Mutating a minibinder against the ATP-cone domain of a ribonucleotide reductase

The binder covers a mostly helical surface on the ATP-cone domain of Escherichia coli anaerobic ribonucleoside-triphosphate reductase, where alanines, isoleucines and tyrosines lie among charged side chains. All structures and binding changes here come from computer modelling, not measurement.

Target: PHVMKRDGCKVPFKSERIKEAILRAAKAAEVDDADYCATVAAVVSEQMQGRNQVDINEIQTAVENQLMSGPYKQLARAYIEYRHDRDIER

Starting binder, 92 residues: SEFERAVRELKRAIDRIERALDRRYRYRREGRSRRELERVKREVRRDGREFERKLDRYLAVKRRTGRRGPASLSREKIAKIAVAIIWILEYD

The two are predicted to dock like this:
């Protein structure tokens, strides 16, 4: 699938980048659980399979939803507040 | 001390990456040229790598010494910066 960025440009969807983002955020939140991070990325990636095009906000929402259902609320909050902060600054 | 130096270095790296993130976002809103946007994206990549190195050191020292991090370096703030970097480099 392809990701539709906020400016309308399209780039290939790369599940490894989702995993990398989650791992980096988890490290910063002091969440030491690489298997969980890989699982979240895999679940989000599975949700995007079969899609020709996915909006970047759909990817972000899928990650947020998955993190909110898991055990690390500080990590979930970081993703949610990042998006909120970006929306306010617009 | 080692911990105090790690804190100072991480704070400086945070200041740099936050300014680069702000420039990227602002340039995007202003409709700057593709060349200008790519230059600032390279700045985000550079300052983001430095942030990651300083974060790694800070966390290692914190774990080894058992020290509590200062309030100015909350885990939530640091995690938000990490999220911002990867989304800009990959999707913005």
């Amino acid at each position: 699938p392809h990701v539709m960025k906020r400016d309308g440009c399209k780039v290939p969807f790369k599940s490894e980048r989702i995993k990398e983002a989650i791992l980096r955020a988890a490290k910063a939140a002091e969440v030491d659980d690489a298997d969980y991070c890989a699982t979240v990325a895999a679940v989000v990636s599975e949700q995007m399979q079969g899609r020709n095009q996915v909006d970047i906000n759909e990817i972000q929402t899928a990650v947020e939803n998955q993190l909110m259902s898991g055990p690390y609320k500080q990590l979930a909050r970081a993703y949610i507040e990042y998006r909120h902060d970006r929306d306010i600054e617009r | 001390s080692e911990f105090e130096r790690a804190v100072r270095e991480l704070k400086r790296a945070i200041d740099r990456i936050e300014r680069a993130l702000d420039r990227r976002y602002r340039y995007r809103r202003e409709g700057r040229s593709r060349r200008e946007l790519e230059r600032v994206k390279r700045e985000v990549r550079r300052d983001g790598r430095e942030f990651e190195r300083k974060l790694d050191r800070y966390l290692a020292v914190k774990r080894r010494t058992g020290r509590r991090g200062p309030a100015s370096l909350s885990r939530e703030k640091i995690a938000k910066i990490a999220v911002a970097i990867i989304w800009i480099l990959e999707y913005d």

Each variant mutates the incumbent, the best binder so far, and is compared with it.

Q: Binder Glu76, in helix 3, forms a salt bridge with target Arg77. What does E76V do?

A: It is predicted to boost binding and is kept. Valine gives up the bridge but rests against target Gln74 and Arg77, suggesting that compact nonpolar packing is worth more here than charge.

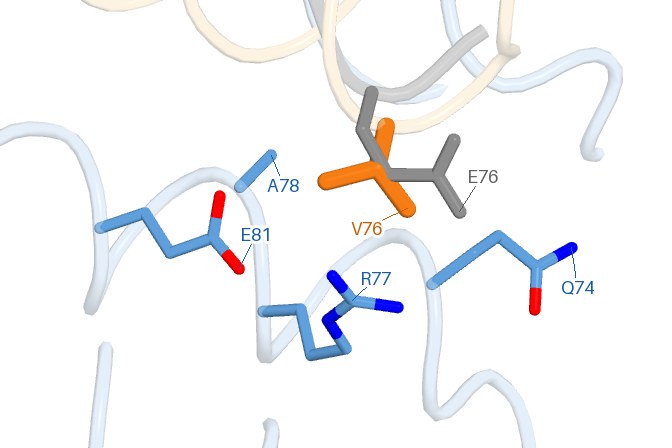
E76V, with the old side chain gray, the new one orange, and target Gln74, Arg77, Ala78 and Glu81 blue. Throughout, dashed lines are the polar contacts of just the one model drawn; some don't hold up in repeat predictions, and the text doesn't count them.

Q: In binder helix 3, Arg75 touches target Ala29 and Glu30, while Val83 touches target Tyr79 and Tyr82. How do R75E and V83M fare together?

A: The pair underperforms in silico and is dropped. Glu75 puts negative charge near target Glu30, Met83 meets target Ala25, Ala78 and Tyr79, and binder Ala79 loses its packing. Repulsion or crowding could be responsible; this variant cannot separate them.

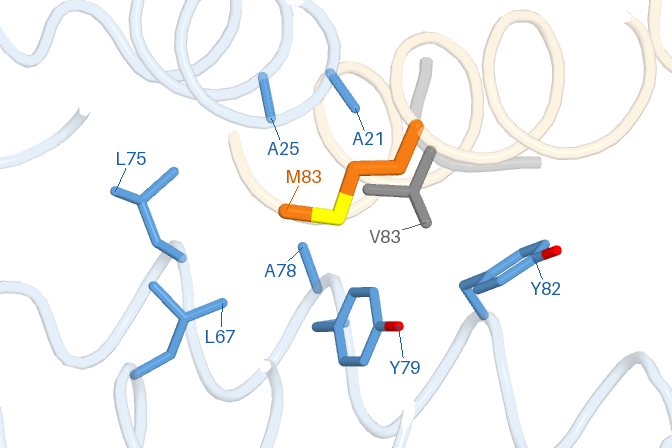
V83M among target Ala25, Ala78, Tyr79 and Tyr82.

Q: Binder Arg45, in helix 2, makes no lasting target contact, and Glu90, in helix 3, pairs with target Arg17. What follows from R45A with E90L?

A: Predicted affinity is higher, and both carry forward. Leu90 lies against target Arg17, and binder Trp87 gains contact with target Ile18 and Ile59. Leucine may suit the arginine's hydrocarbon stem, though neither mutation is tested alone.

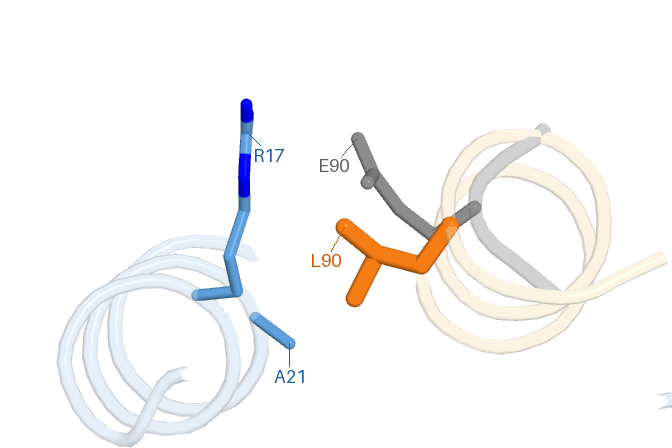
E90L beside target Arg17 and Ala21.

Q: Binder Tyr25, in helix 1, hydrogen-bonds to target Tyr82 and leans on Arg86. What is the effect of Y25R?

A: Predicted affinity is about the same, so the incumbent stays. The arginine forms a salt bridge with target Glu89, perhaps an even trade for the tyrosine's contacts.

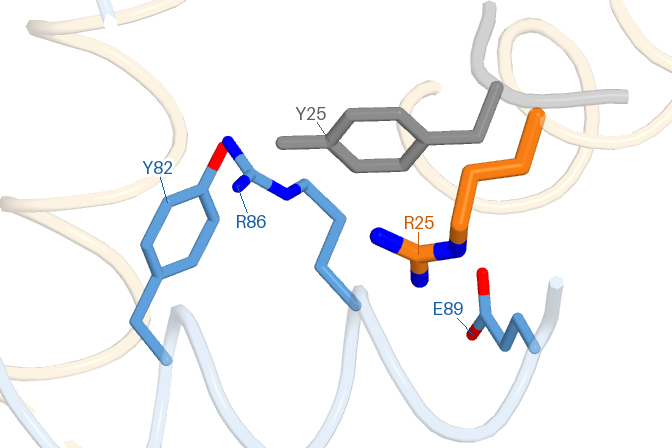
Y25R with target Tyr82, Arg86 and Glu89.

Q: Binder Ala82, in helix 3, only grazes target Arg24, Ala25 and Ala28. What happens with A82R?

A: The variant is predicted to bind far worse and is discarded. No reliable bound structure emerges, so contacts cannot explain the result. A long, positive side chain plausibly lacks room against this target helix.

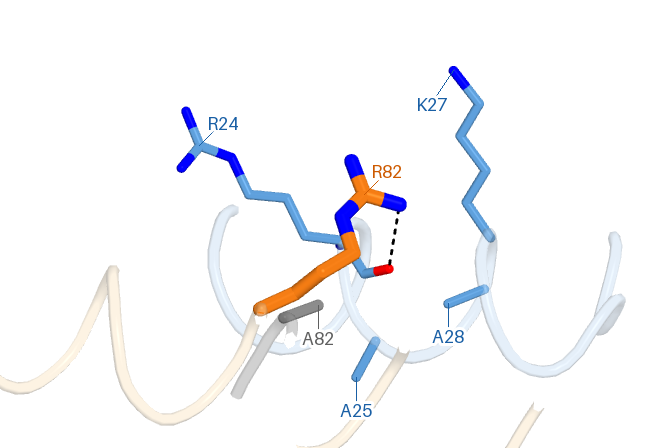
A82R near target Arg24, Ala25, Lys27 and Ala28.

Q: Binder Val76 sits against target Gln74 and Arg77. How does V76M compare?

A: Predicted affinity is much lower, and valine remains. Methionine keeps both contacts and adds target Ala78, but binder Arg75 loses target Gln74 and binder Trp87 loses target Ile18. The longer side chain may disturb how helix 3 sits.

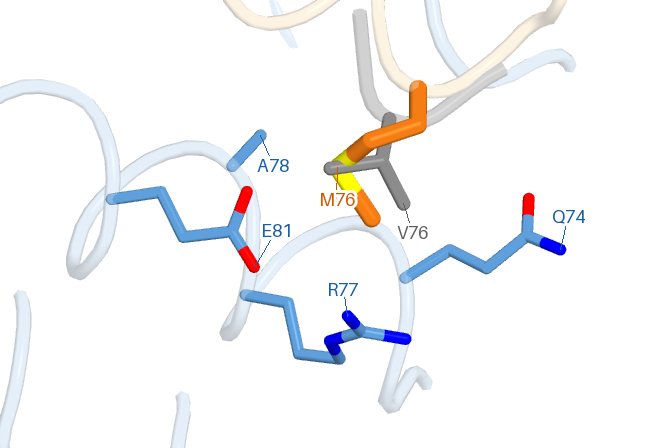
V76M with target Gln74, Arg77, Ala78 and Glu81.

Q: Binder Glu52, in helix 2, makes a salt bridge with target Lys27. What does E52Q do?

A: It is predicted to diminish binding and is dropped. Glutamine merely brushes target Arg24 and Lys27. Since it is similar in size to glutamate, the missing charge is the likely cause.

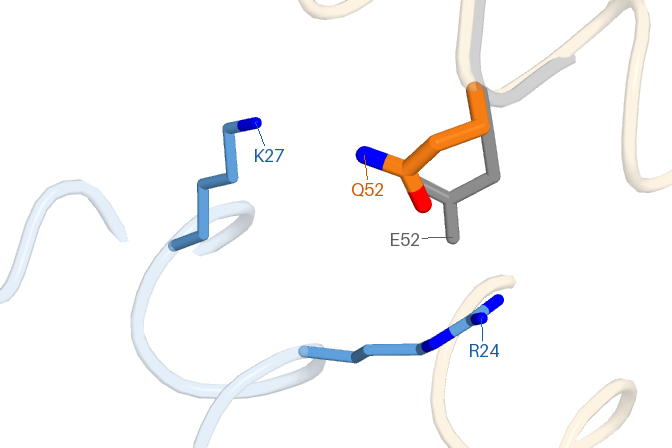
E52Q beside target Arg24 and Lys27.

Q: Binder Lys80, in helix 3, lies along target Ala78 and Tyr82 and pairs with Glu81 and Asp85. How does K80N fare?

A: It underperforms in silico, so lysine stays. Asparagine hydrogen-bonds to target Arg86, and new salt bridges appear elsewhere. These apparently cannot replace a side chain offering both a nonpolar stem and a positive tip to an acidic patch.

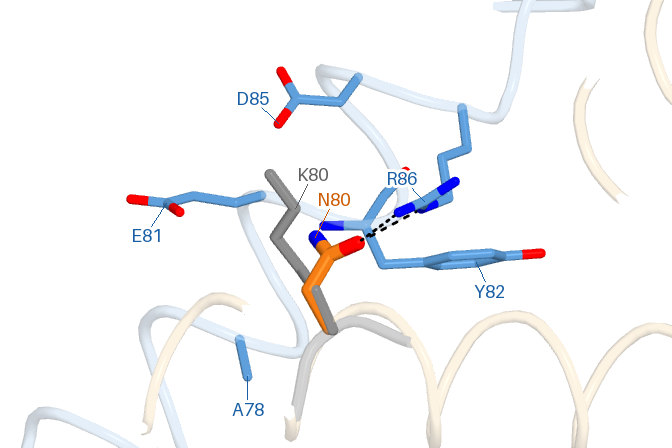
K80N with target Ala78, Glu81, Tyr82, Asp85 and Arg86.

Q: Binder Val83 touches target Tyr79 and Tyr82. What comes of V83F?

A: Predicted binding is essentially unchanged, and the incumbent stands. The ring keeps both tyrosines and also reaches target Ala25, Leu75 and Ala78. The cost of fitting its bulk may cancel the added packing.

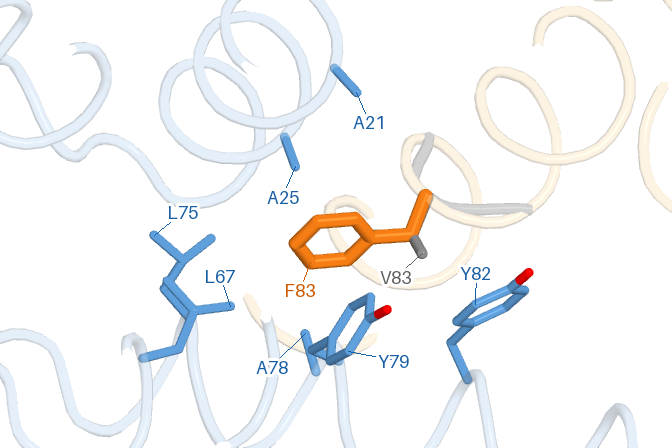
V83F among target Ala25, Leu75, Ala78, Tyr79 and Tyr82.

Q: Binder Arg28, in helix 1, sits near target Arg6, another positive residue. What does R28L do?

A: The variant is predicted to bind worse and is set aside. Leucine removes the like-charge pairing but finds no stable partner, so local contacts do not explain the loss. Binder Lys80 loses its contact with target Ala78 and its bridge to Glu81, which may contribute.

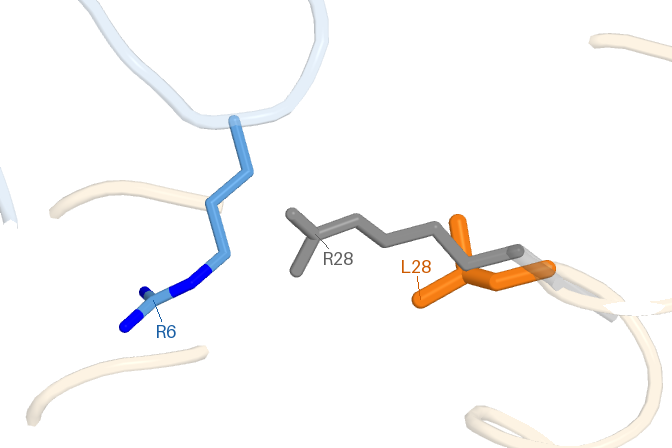
R28L near target Arg6.

Q: Binder Ala79, in helix 3, rests on target Ala28 and Ala29. What is the effect of A79V?

A: It is predicted to diminish binding sharply, so alanine stays. Valine adds target Ala78, but binder Val76 loses target Gln74 and Arg77, and binder Arg75 no longer packs against target Glu30. Even a little extra bulk here probably displaces this end of the helix.

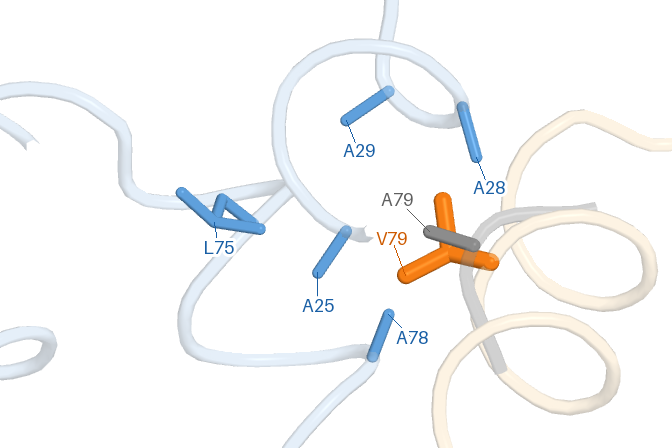
A79V among target Ala25, Ala28, Ala29, Leu75 and Ala78.

Q: Binder Val83 still lies against target Tyr79 and Tyr82. How does V83I compare?

A: It outperforms the incumbent in silico and replaces it. Isoleucine retains the tyrosines and adds target Ala25 and Ala78. Branched like valine and one carbon larger, it seems to fill the space without phenylalanine's bulk or methionine's flexibility.

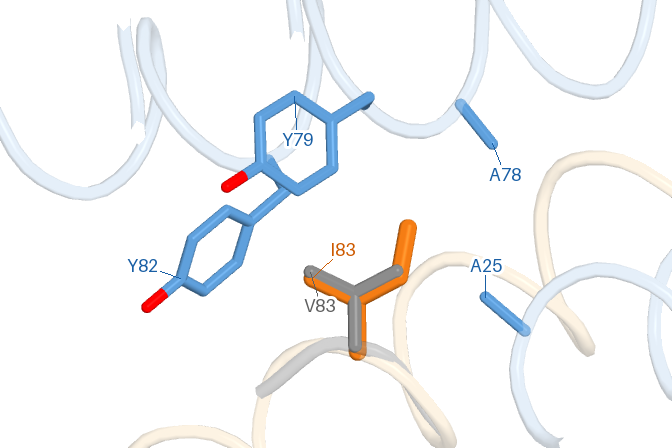
V83I with target Ala25, Ala78, Tyr79 and Tyr82.

Q: Binder Ile86, in helix 3, contacts target Ala21 and Arg24. What happens with I86D?

A: Predicted affinity is higher, and the mutation is kept. Aspartate still touches Ala21 and forms a salt bridge with Arg24, while binder Trp87 regains target Ile18. The gain could reflect the charge or simply a smaller, polar side chain.

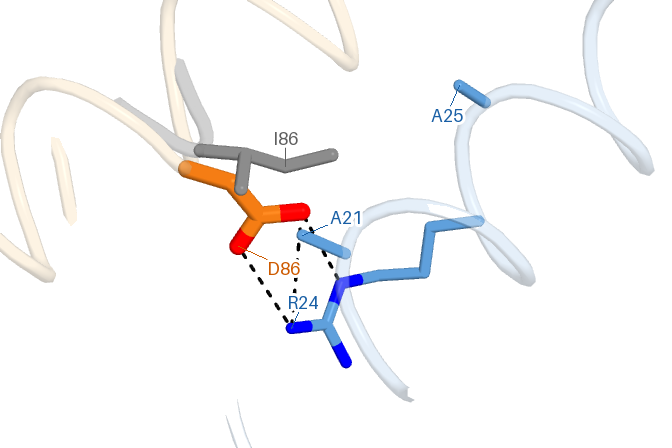
I86D beside target Ala21, Arg24 and Ala25.

Q: Binder Asp86 now touches target Ala21 and pairs with Arg24. What does D86S do?

A: Predicted binding holds about level, and aspartate stays. Serine keeps the Ala21 contact without the salt bridge. Small size or polarity, more than charge, therefore probably explains the advantage over isoleucine.

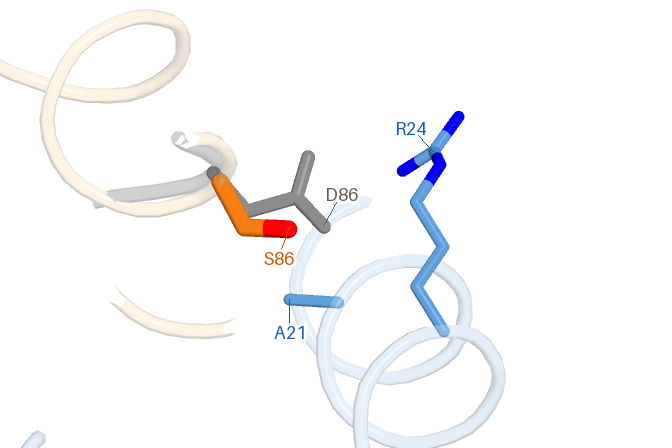
D86S beside target Ala21 and Arg24.

Q: Binder Arg75 contacts target Ala29 and Gln74 and bridges to Glu30. How does R75E fare alone?

A: It performs about as well in silico, leaving the incumbent in place. Glutamate touches target Ala29 and Glu30 despite the like charge, perhaps because water screens the repulsion. This points toward V83M as the trouble in the earlier pair, although the incumbent has since changed.

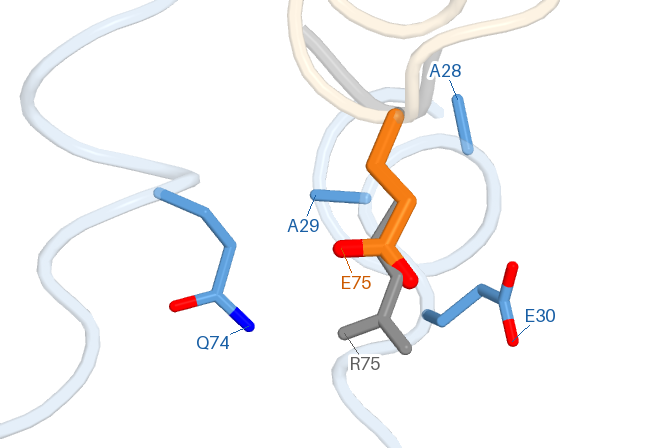
R75E with target Ala28, Ala29, Glu30 and Gln74.

Q: Binder Ala45 has no consistent target partner, while Asp86 engages target Ala21 and Arg24. What follows from A45E with D86S?

A: Predicted affinity hardly moves, and neither is adopted. Glu45 also stays off the target, and Ser86 again keeps only target Ala21, consistent with charge mattering little at either position.

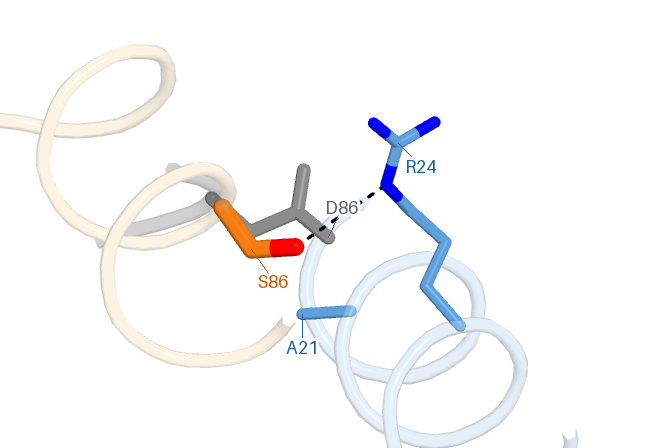
D86S, made alongside A45E, with target Ala21 and Arg24.

The best design carries R45A, E76V, V83I, I86D and E90L. It is predicted to bind far better than the start, and its interface is modelled with confidence.

Final binder: SEFERAVRELKRAIDRIERALDRRYRYRREGRSRRELERVKREVARDGREFERKLDRYLAVKRRTGRRGPASLSRVKIAKIAIAIDWILLYD

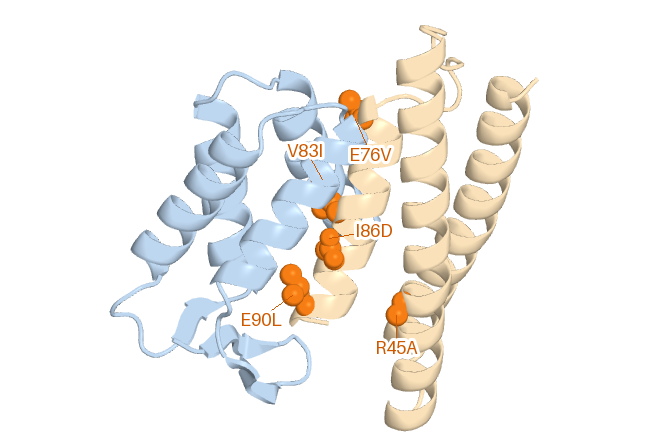
The final complex, with the target pale blue, the binder pale orange, and side chains that differ from the start as orange spheres.

The predictions favor an interface carried by binder helix 3, with closely fitted nonpolar side chains: Val76 against target Gln74 and Ala78, Ala79 against target Ala28 and Ala29, and Ile83 among target Ala25, Ala78, Tyr79 and Tyr82. Binder position 86 does best small and polar, and Leu90 appears to suit target Arg17, though it arrived with a second mutation. Binder Trp87 and Tyr91, never varied, cover the nonpolar patch around target Ile18, Ile56 and Ile59.

They also favor keeping certain binder charges: Glu52 for target Lys27, Lys80 for target Glu81 and Asp85, and, for less clear reasons, Arg28. Binder positions 25, 45 and 75 appear more tolerant. The changes to avoid most, given their large predicted losses, are methionine at binder position 76 and larger side chains in place of binder Ala79 and Ala82.